# Designing a minibinder against a cupin from Pseudonocardiales

The target was a protein from Pseudonocardiales bacteria, annotated as a cupin, and the sequence used may be only one domain of it.

Target sequence: MYTVTTDDQSQQQVDALPAEALAPFAEARATLEVAPWNGAPYHKHRPDSPMRALTFGPAGQGDIVYLILDDRRRVDMLVVVWLS

Starting binder, a helical protein of 94 residues: NLLAEILAQAKKISQIKDPDELAREVQKLTSLARKILNADLSDEISEDFRDDLKDLARDFIAASKNLGDDEEDIRRMRRFAIRFVRILLVIRKQ

Here is the predicted structure of the unmutated complex.
Amino acid sequence: MYTVTTDDQSQQQVDALPAEALAPFAEARATLEVAPWNGAPYHKHRPDSPMRALTFGPAGQGDIVYLILDDRRRVDMLVVVWLS
Amino acid sequence: NLLAEILAQAKKISQIKDPDELAREVQKLTSLARKILNADLSDEISEDFRDDLKDLARDFIAASKNLGDDEEDIRRMRRFAIRFVRILLVIRKQ
């Protein structure tokens, strides 16, 4: 399993999520722990890039942009956004 | 500071639900997006991010020309705004 981390910016974005986003976000975080390569490449013309994006929420309201560090079994969440 | 202006405007638009207010603020973002298309960003942003940002700007400008006032149009503009916020926050970390 991968360790999922945040930095100051992404943690603030997570802390700002509305109550309706919390369960979908927890599911997305679990996906990153188990299968981070299932996310889409952030740059569509770089399909093997470790920079990925994962859409979450029942209507696709959320996005997580993250970086996979396979050598350290770590996922760094870079940006978390939610369209209310 | 063009990128900072776009980020601020996009954050604002992402939270607007009133169609008249949205239309006004979308026009401001459209003007900024046109500036992105004409800007030389090669010293600030890598080629991949420049391409993605300019593609987003072109798509947004095209969508903004047909902006109506129904909920689908409002949601589409707010989704474009979130796409700008997302890419600009990623660029900031680079």

The site on the target included strand residues Asp63, Val65, Leu78, Val79 and Val81, flanked by Asp7 and Gln9, a loop running from Tyr42 to Arg46, and the terminal Leu83 and Ser84. The starting binder laid its fourth helix across the strands and its third against that loop.

Binding was never measured, so every structure and outcome here is a computed prediction. All substitutions were in the binder, and each trial was built on and compared with the best design so far.

## Trial 1: arginine 78 to tyrosine, leucine 89 to lysine

Computed binding went down sharply. In helix 4, Arg78 had rested on the target's Leu83 and hydrogen-bonded to its Ser84 backbone, whereas tyrosine made no lasting contact. Lys89 still met the target's Val79 but put a charge beside a nonpolar side chain. Either change could have been costly.

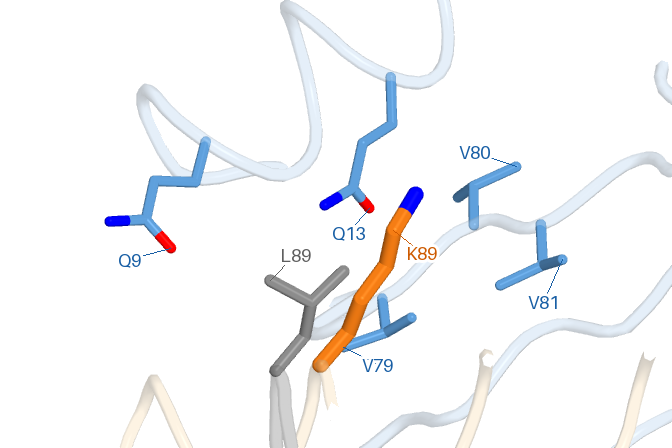
Leucine 89 to lysine near the target's Gln9, Val79 and Val81, with the old side chain gray, the new one orange and target residues blue. The close-ups each come from a single predicted structure, whose polar contacts are dashed; the discussion ignores those that don't recur across predictions.

## Trial 2: asparagine 66 to lysine, arginine 79 to lysine

Predicted affinity stayed about level, and neither substitution was kept. Binder position 66 lay in a loop away from the contacts. Lys79 leaned on the target's Leu83 as arginine had, preserving both charge and packing.

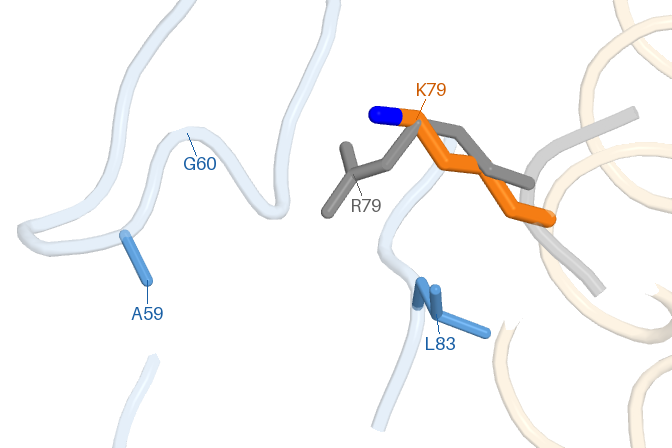
Arginine 79 to lysine beside the target's Gly60 and Leu83.

## Trial 3: phenylalanine 49 to asparagine, asparagine 66 to lysine, leucine 89 to phenylalanine

Computed binding hardly moved, so the starting design remained. In helix 3, Asn49 gave up most of phenylalanine's packing against the target's Tyr42 and His43. The larger Phe89 reached the target's Gln9 as well as Val79. A loss and a gain may have cancelled, or both may have mattered little.

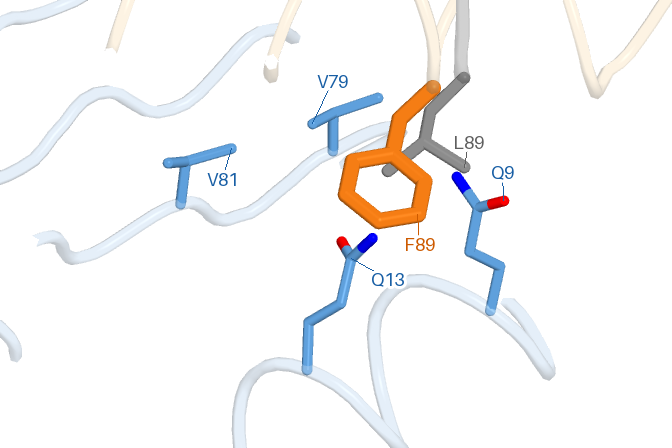
Leucine 89 to phenylalanine near the target's Gln9 and Val79.

## Trial 4: leucine 89 to isoleucine, lysine 93 to arginine

This pair was predicted to weaken binding greatly, leaving no reliable bound structure. Leu89 had covered the target's Val79, while Lys93 had formed a salt bridge with its Asp7 and lain against its Gln9 and Leu78. Both substitutions preserved chemical character, which suggests that shape mattered at this end of helix 4.

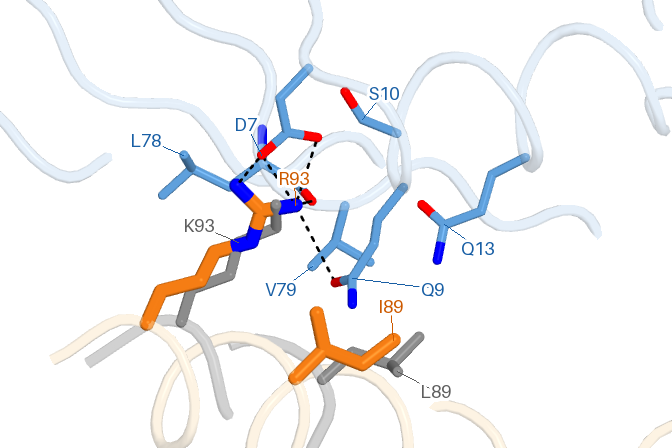
Lysine 93 to arginine and leucine 89 to isoleucine near the target's Asp7, Gln9, Leu78 and Val79.

## Trial 5: aspartate 52 to valine, lysine 93 to alanine

Predicted affinity fell steeply, and the binder could not be placed with confidence. Valine could not reproduce Asp52's hydrogen bond to the target's His43, and alanine had neither the reach nor the charge to pair with its Asp7. Two polar anchors were probably lost at once.

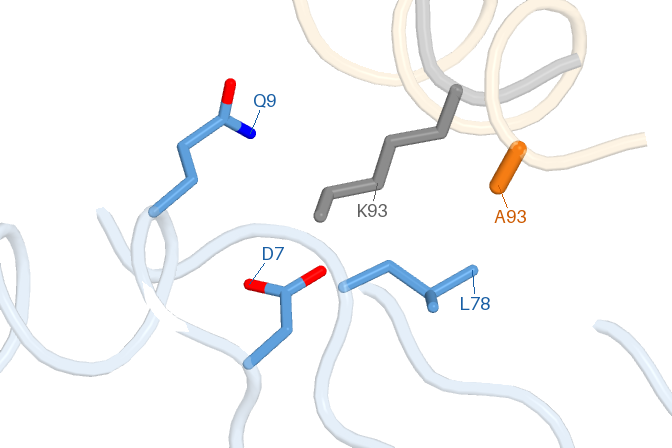
Lysine 93 to alanine near the target's Asp7, Gln9 and Leu78.

## Trial 6: arginine 79 to lysine, isoleucine 82 to glutamate, lysine 93 to arginine

Computed binding went far down. Ile82 had packed against the target's Val81 and Leu83, but glutamate held only Leu83 and brought a charge to this greasy patch. The binder's Lys79 and Arg78 lost their contacts too. Arg93 kept lysine's partners and added a hydrogen bond to the target's Leu78 backbone, so the contacts cast more suspicion on the glutamate.

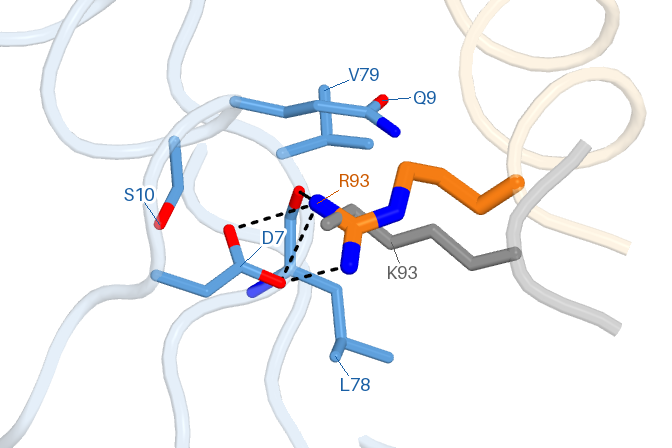
Lysine 93 to arginine beside the target's Asp7, Gln9 and Leu78.

## Trial 7: serine 14 to glutamate, arginine 79 to phenylalanine

The pair was predicted to boost binding and became the best design so far. Ser14, in helix 1, had only grazed the target's Leu83, and glutamate made no stable contact. Phe79 offered that leucine a nonpolar ring, a plausible source of the gain. The binder's Arg75 also took over Arg78's contacts, and its Arg83 formed a salt bridge with the target's Asp63.

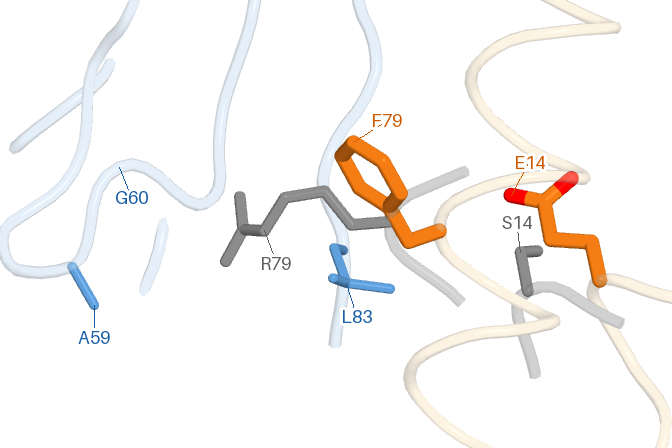
Arginine 79 to phenylalanine and serine 14 to glutamate near the target's Gly60 and Leu83.

## Trial 8: phenylalanine 49 to methionine, isoleucine 82 to valine, arginine 86 to lysine, glutamine 94 to methionine

Predicted affinity dropped heavily, and no dependable complex emerged. Valine shortened the side chain covering the target's Val81 and Leu83. Lysine shortened the one that had paired with its Asp63 and lain over its Val65 and Val79. Thinner central packing may have been responsible, although the binder also lost the ring at 49 and changed its marginal last residue.

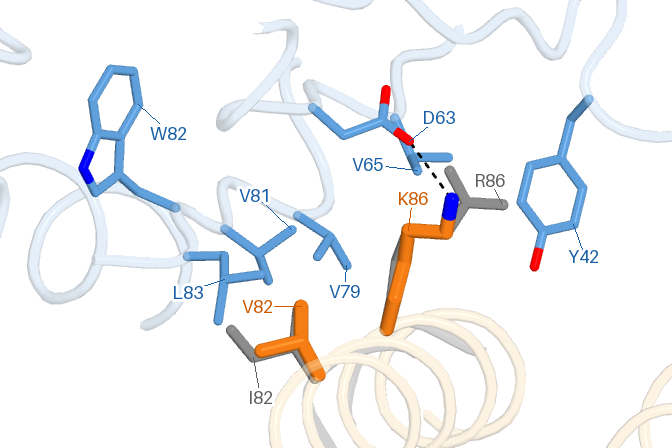
Arginine 86 to lysine and isoleucine 82 to valine near the target's Asp63, Val65, Val81 and Leu83.

## Trial 9: aspartate 51 to leucine, phenylalanine 79 to lysine, isoleucine 82 to methionine, arginine 86 to isoleucine

Computed binding went up, and all four substitutions were carried forward. Ile86 gave up arginine's salt bridge with the target's Asp63 and packed against its Tyr42, Val79 and Val81. Lys79 now paired with Asp63, hydrogen-bonded to the target's Gly60 backbone and still touched its Leu83. Met82 added the target's Trp82 to isoleucine's partners, while binder position 51 made no steady contact in this model.

Lysine at 79 had brought no gain earlier, when Arg86 was present. The likely lesson is cooperation, with charge moving toward the edge and nonpolar side chains covering the valines.

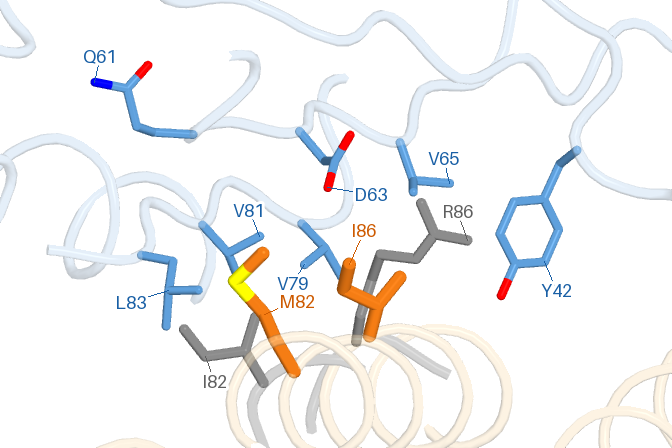
Arginine 86 to isoleucine and isoleucine 82 to methionine near the target's Tyr42, Asp63, Val79 and Val81.

## Trial 10: aspartate 48 to tyrosine, lysine 79 to arginine

These substitutions were predicted to diminish binding. Tyr48 added packing on the target's His45 but forfeited aspartate's salt bridge with its Arg46. Arg79 retained the hydrogen bond to the target's Gly60 but not the pairing with Asp63. The extra packing apparently did not repay the lost charge pairs.

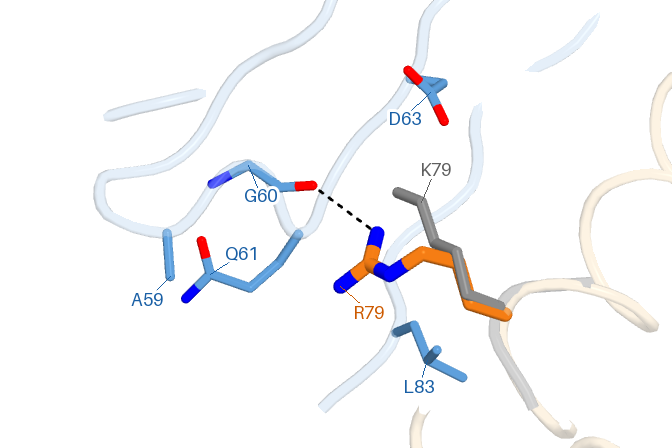
Lysine 79 to arginine near the target's Gly60, Asp63 and Leu83.

## Trial 11: phenylalanine 80 to leucine, leucine 88 to proline, leucine 89 to phenylalanine

Predicted affinity plunged, with no trustworthy placement of the binder. Neither Phe80 nor Leu88 had steadily touched the target, and phenylalanine at 89, facing the target's Val79, had been tolerated in trial 3. Proline cannot donate a backbone hydrogen bond and may have disrupted helix 4, while losing Phe80 could have loosened the binder's own packing.

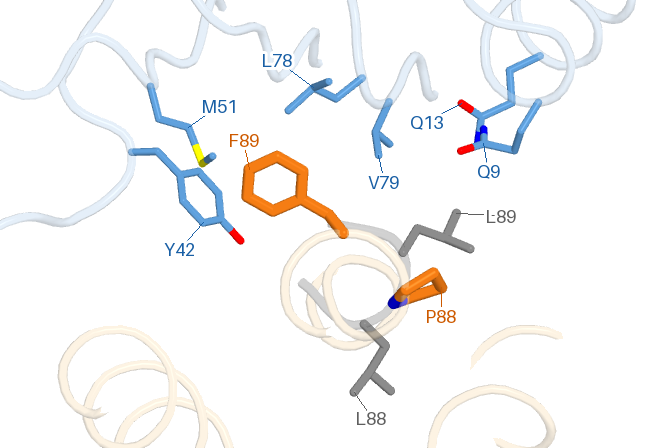
Leucine 89 to phenylalanine and leucine 88 to proline, overlaid on the earlier design's pose, near the target's Gln9 and Val79.

## Trial 12: arginine 75 to asparagine, arginine 78 to tryptophan, lysine 79 to phenylalanine, leucine 89 to tryptophan

Computed binding went down markedly. Asn75 lost touch with the target's Leu83, though Trp78 maintained its own contact there. Phe79 packed nearby but could not make lysine's bonds to the target's Gly60 and Asp63. The ring had been part of a gain in trial 7, but Arg86 was no longer there to meet Asp63. Trp89 reached the target's Gln9 and may have crowded out the binder's Lys93, which lost that contact.

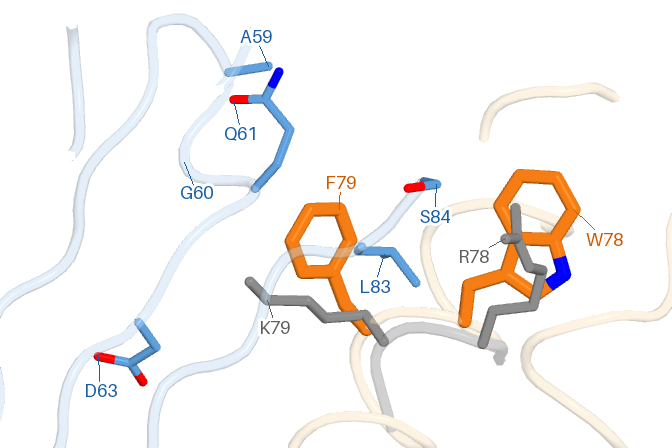
Lysine 79 to phenylalanine and arginine 78 to tryptophan near the target's Gly60, Asp63 and Leu83.

## Trial 13: phenylalanine 49 to leucine, isoleucine 87 to tyrosine

The pair was predicted to weaken binding severely, and the bound arrangement became uncertain. Phe49 had nestled against the target's Tyr42, His43 and Met51, while Ile87 had just brushed Tyr42. Since asparagine had been tolerated at 49, crowding by the bulky Tyr87 was a reasonable but unproven explanation.

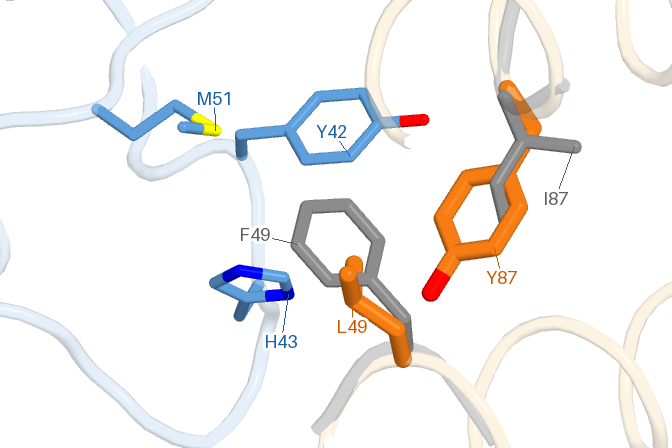
Phenylalanine 49 to leucine and isoleucine 87 to tyrosine, overlaid on the earlier design's pose, near the target's Tyr42, His43 and Met51.

## Trial 14: glutamate 14 to threonine, glutamine 15 to alanine, arginine 75 to phenylalanine

Predicted affinity rose, making this the best design so far. Where Arg75 had touched the target's Leu83, phenylalanine packed against both Leu83 and Gln61. Binder position 14 still only skimmed that leucine, and position 15 stayed clear of the target. The ring's broad nonpolar face was the likeliest contributor, though it was not tested alone.

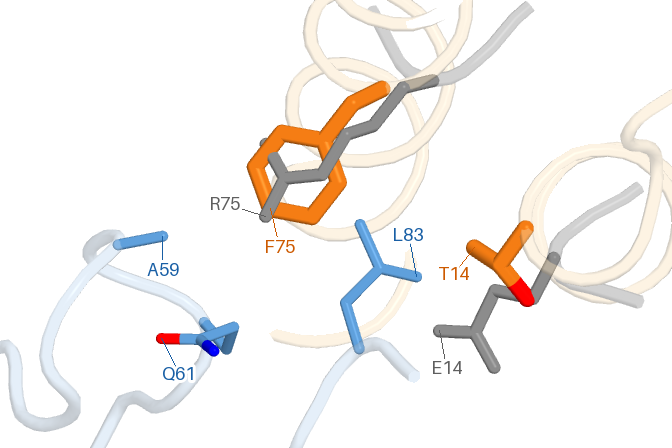
Arginine 75 to phenylalanine and glutamate 14 to threonine near the target's Gln61 and Leu83.

## Trial 15: arginine 34 to glutamate, phenylalanine 49 to asparagine, isoleucine 87 to lysine

Computed binding was essentially unchanged, and the substitutions were not retained. Asn49 again surrendered most of the ring's packing, while Lys87 lay against the target's Tyr42 and hydrogen-bonded to it, perhaps compensating. Position 34, in helix 2, made no contact before or after.

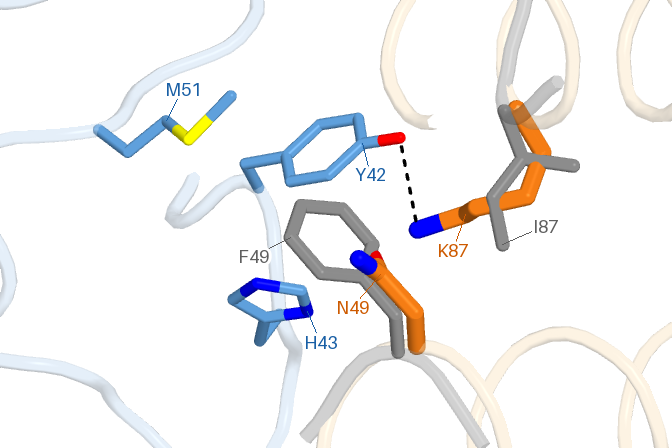
Phenylalanine 49 to asparagine and isoleucine 87 to lysine near the target's Tyr42, His43 and Met51.

## Trial 16: leucine 51 to arginine, aspartate 52 to proline, isoleucine 86 to histidine, leucine 89 to isoleucine

This set was predicted to diminish binding drastically. Leu51 had by now settled against the target's His45, a contact arginine lost. Pro52 touched His45 but dropped the hydrogen bond to His43 and probably strained helix 3. His86 hydrogen-bonded to the target's Tyr42 and Asp63 but left Val81, and Ile89 stayed on its Val79. New hydrogen bonds were not enough to rescue the combination.

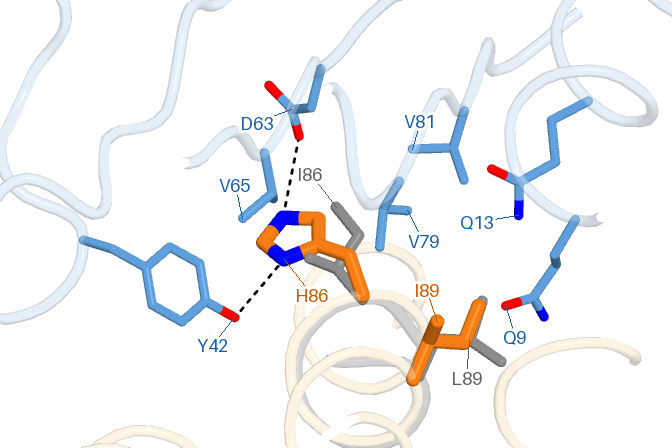
Isoleucine 86 to histidine and leucine 89 to isoleucine near the target's Tyr42, Asp63, Val79 and Val81.

## Trial 17: phenylalanine 49 to tryptophan, leucine 51 to threonine, aspartate 52 to alanine, isoleucine 86 to threonine

Predicted affinity fell. Trp49 kept phenylalanine's partners, but Thr51 lost the target's His45 and Ala52 could not hydrogen-bond to its His43. The smaller, more polar Thr86 touched only the target's Tyr42, leaving Asp63, Val79 and Val81. These losses plausibly added up.

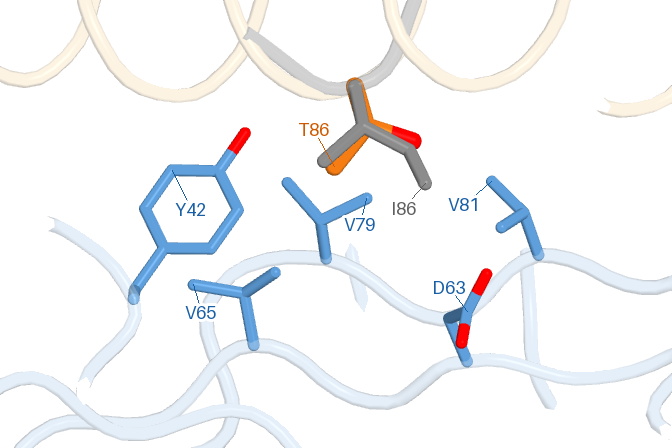
Isoleucine 86 to threonine near the target's Tyr42, Asp63, Val79 and Val81.

## The final design and what the target favored

The best design overall came from trial 14, with a confidently modelled interface and computed binding far above that of the start. It differed from the starting binder by Thr14, Ala15, Leu51, Phe75, Lys79, Met82 and Ile86.

Final sequence: NLLAEILAQAKKITAIKDPDELAREVQKLTSLARKILNADLSDEISEDFRLDLKDLARDFIAASKNLGDDEEDIFRMRKFAMRFVIILLVIRKQ

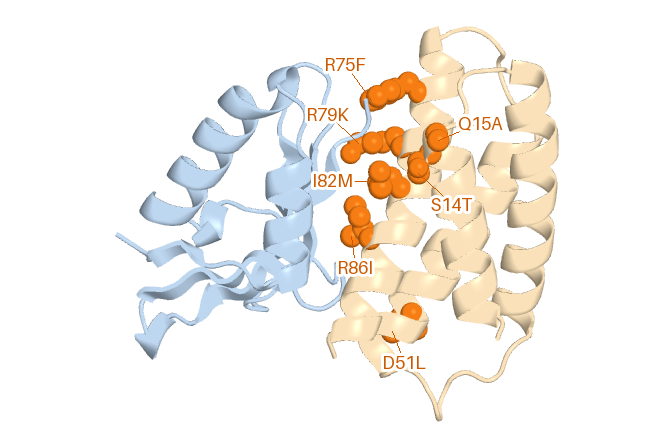
The final complex, with the target pale blue, the binder pale orange and side chains that differ from the start as orange spheres.

Because substitutions always came in groups, the preferences of single positions remain inferences. The predictions favored a nonpolar stripe along helix 4, with Met82, Ile86, Leu89 and Val90 covering the target's Val81, Val79 and Val65, and Phe75 against its Gln61 and Leu83. Charged residues bordered that stripe: Lys79 met the target's Asp63 and Gly60, Lys93 its Asp7, and Arg78 its Ser84 backbone.

On helix 3, the predictions favored Asp48 opposite the target's Arg46, Asp52 at its His43, and Leu51 against its His45. Phe49 packed on the target's Tyr42, His43 and Met51, although designs with asparagine there held level twice.

The designs to avoid, by these predictions, were those that replaced Lys93 or either aspartate, put proline in an interface helix, or introduced charge at 82 or 89. Once the nonpolar stripe was in place, designs that exchanged Lys79 or put a polar residue at 86 also lost ground.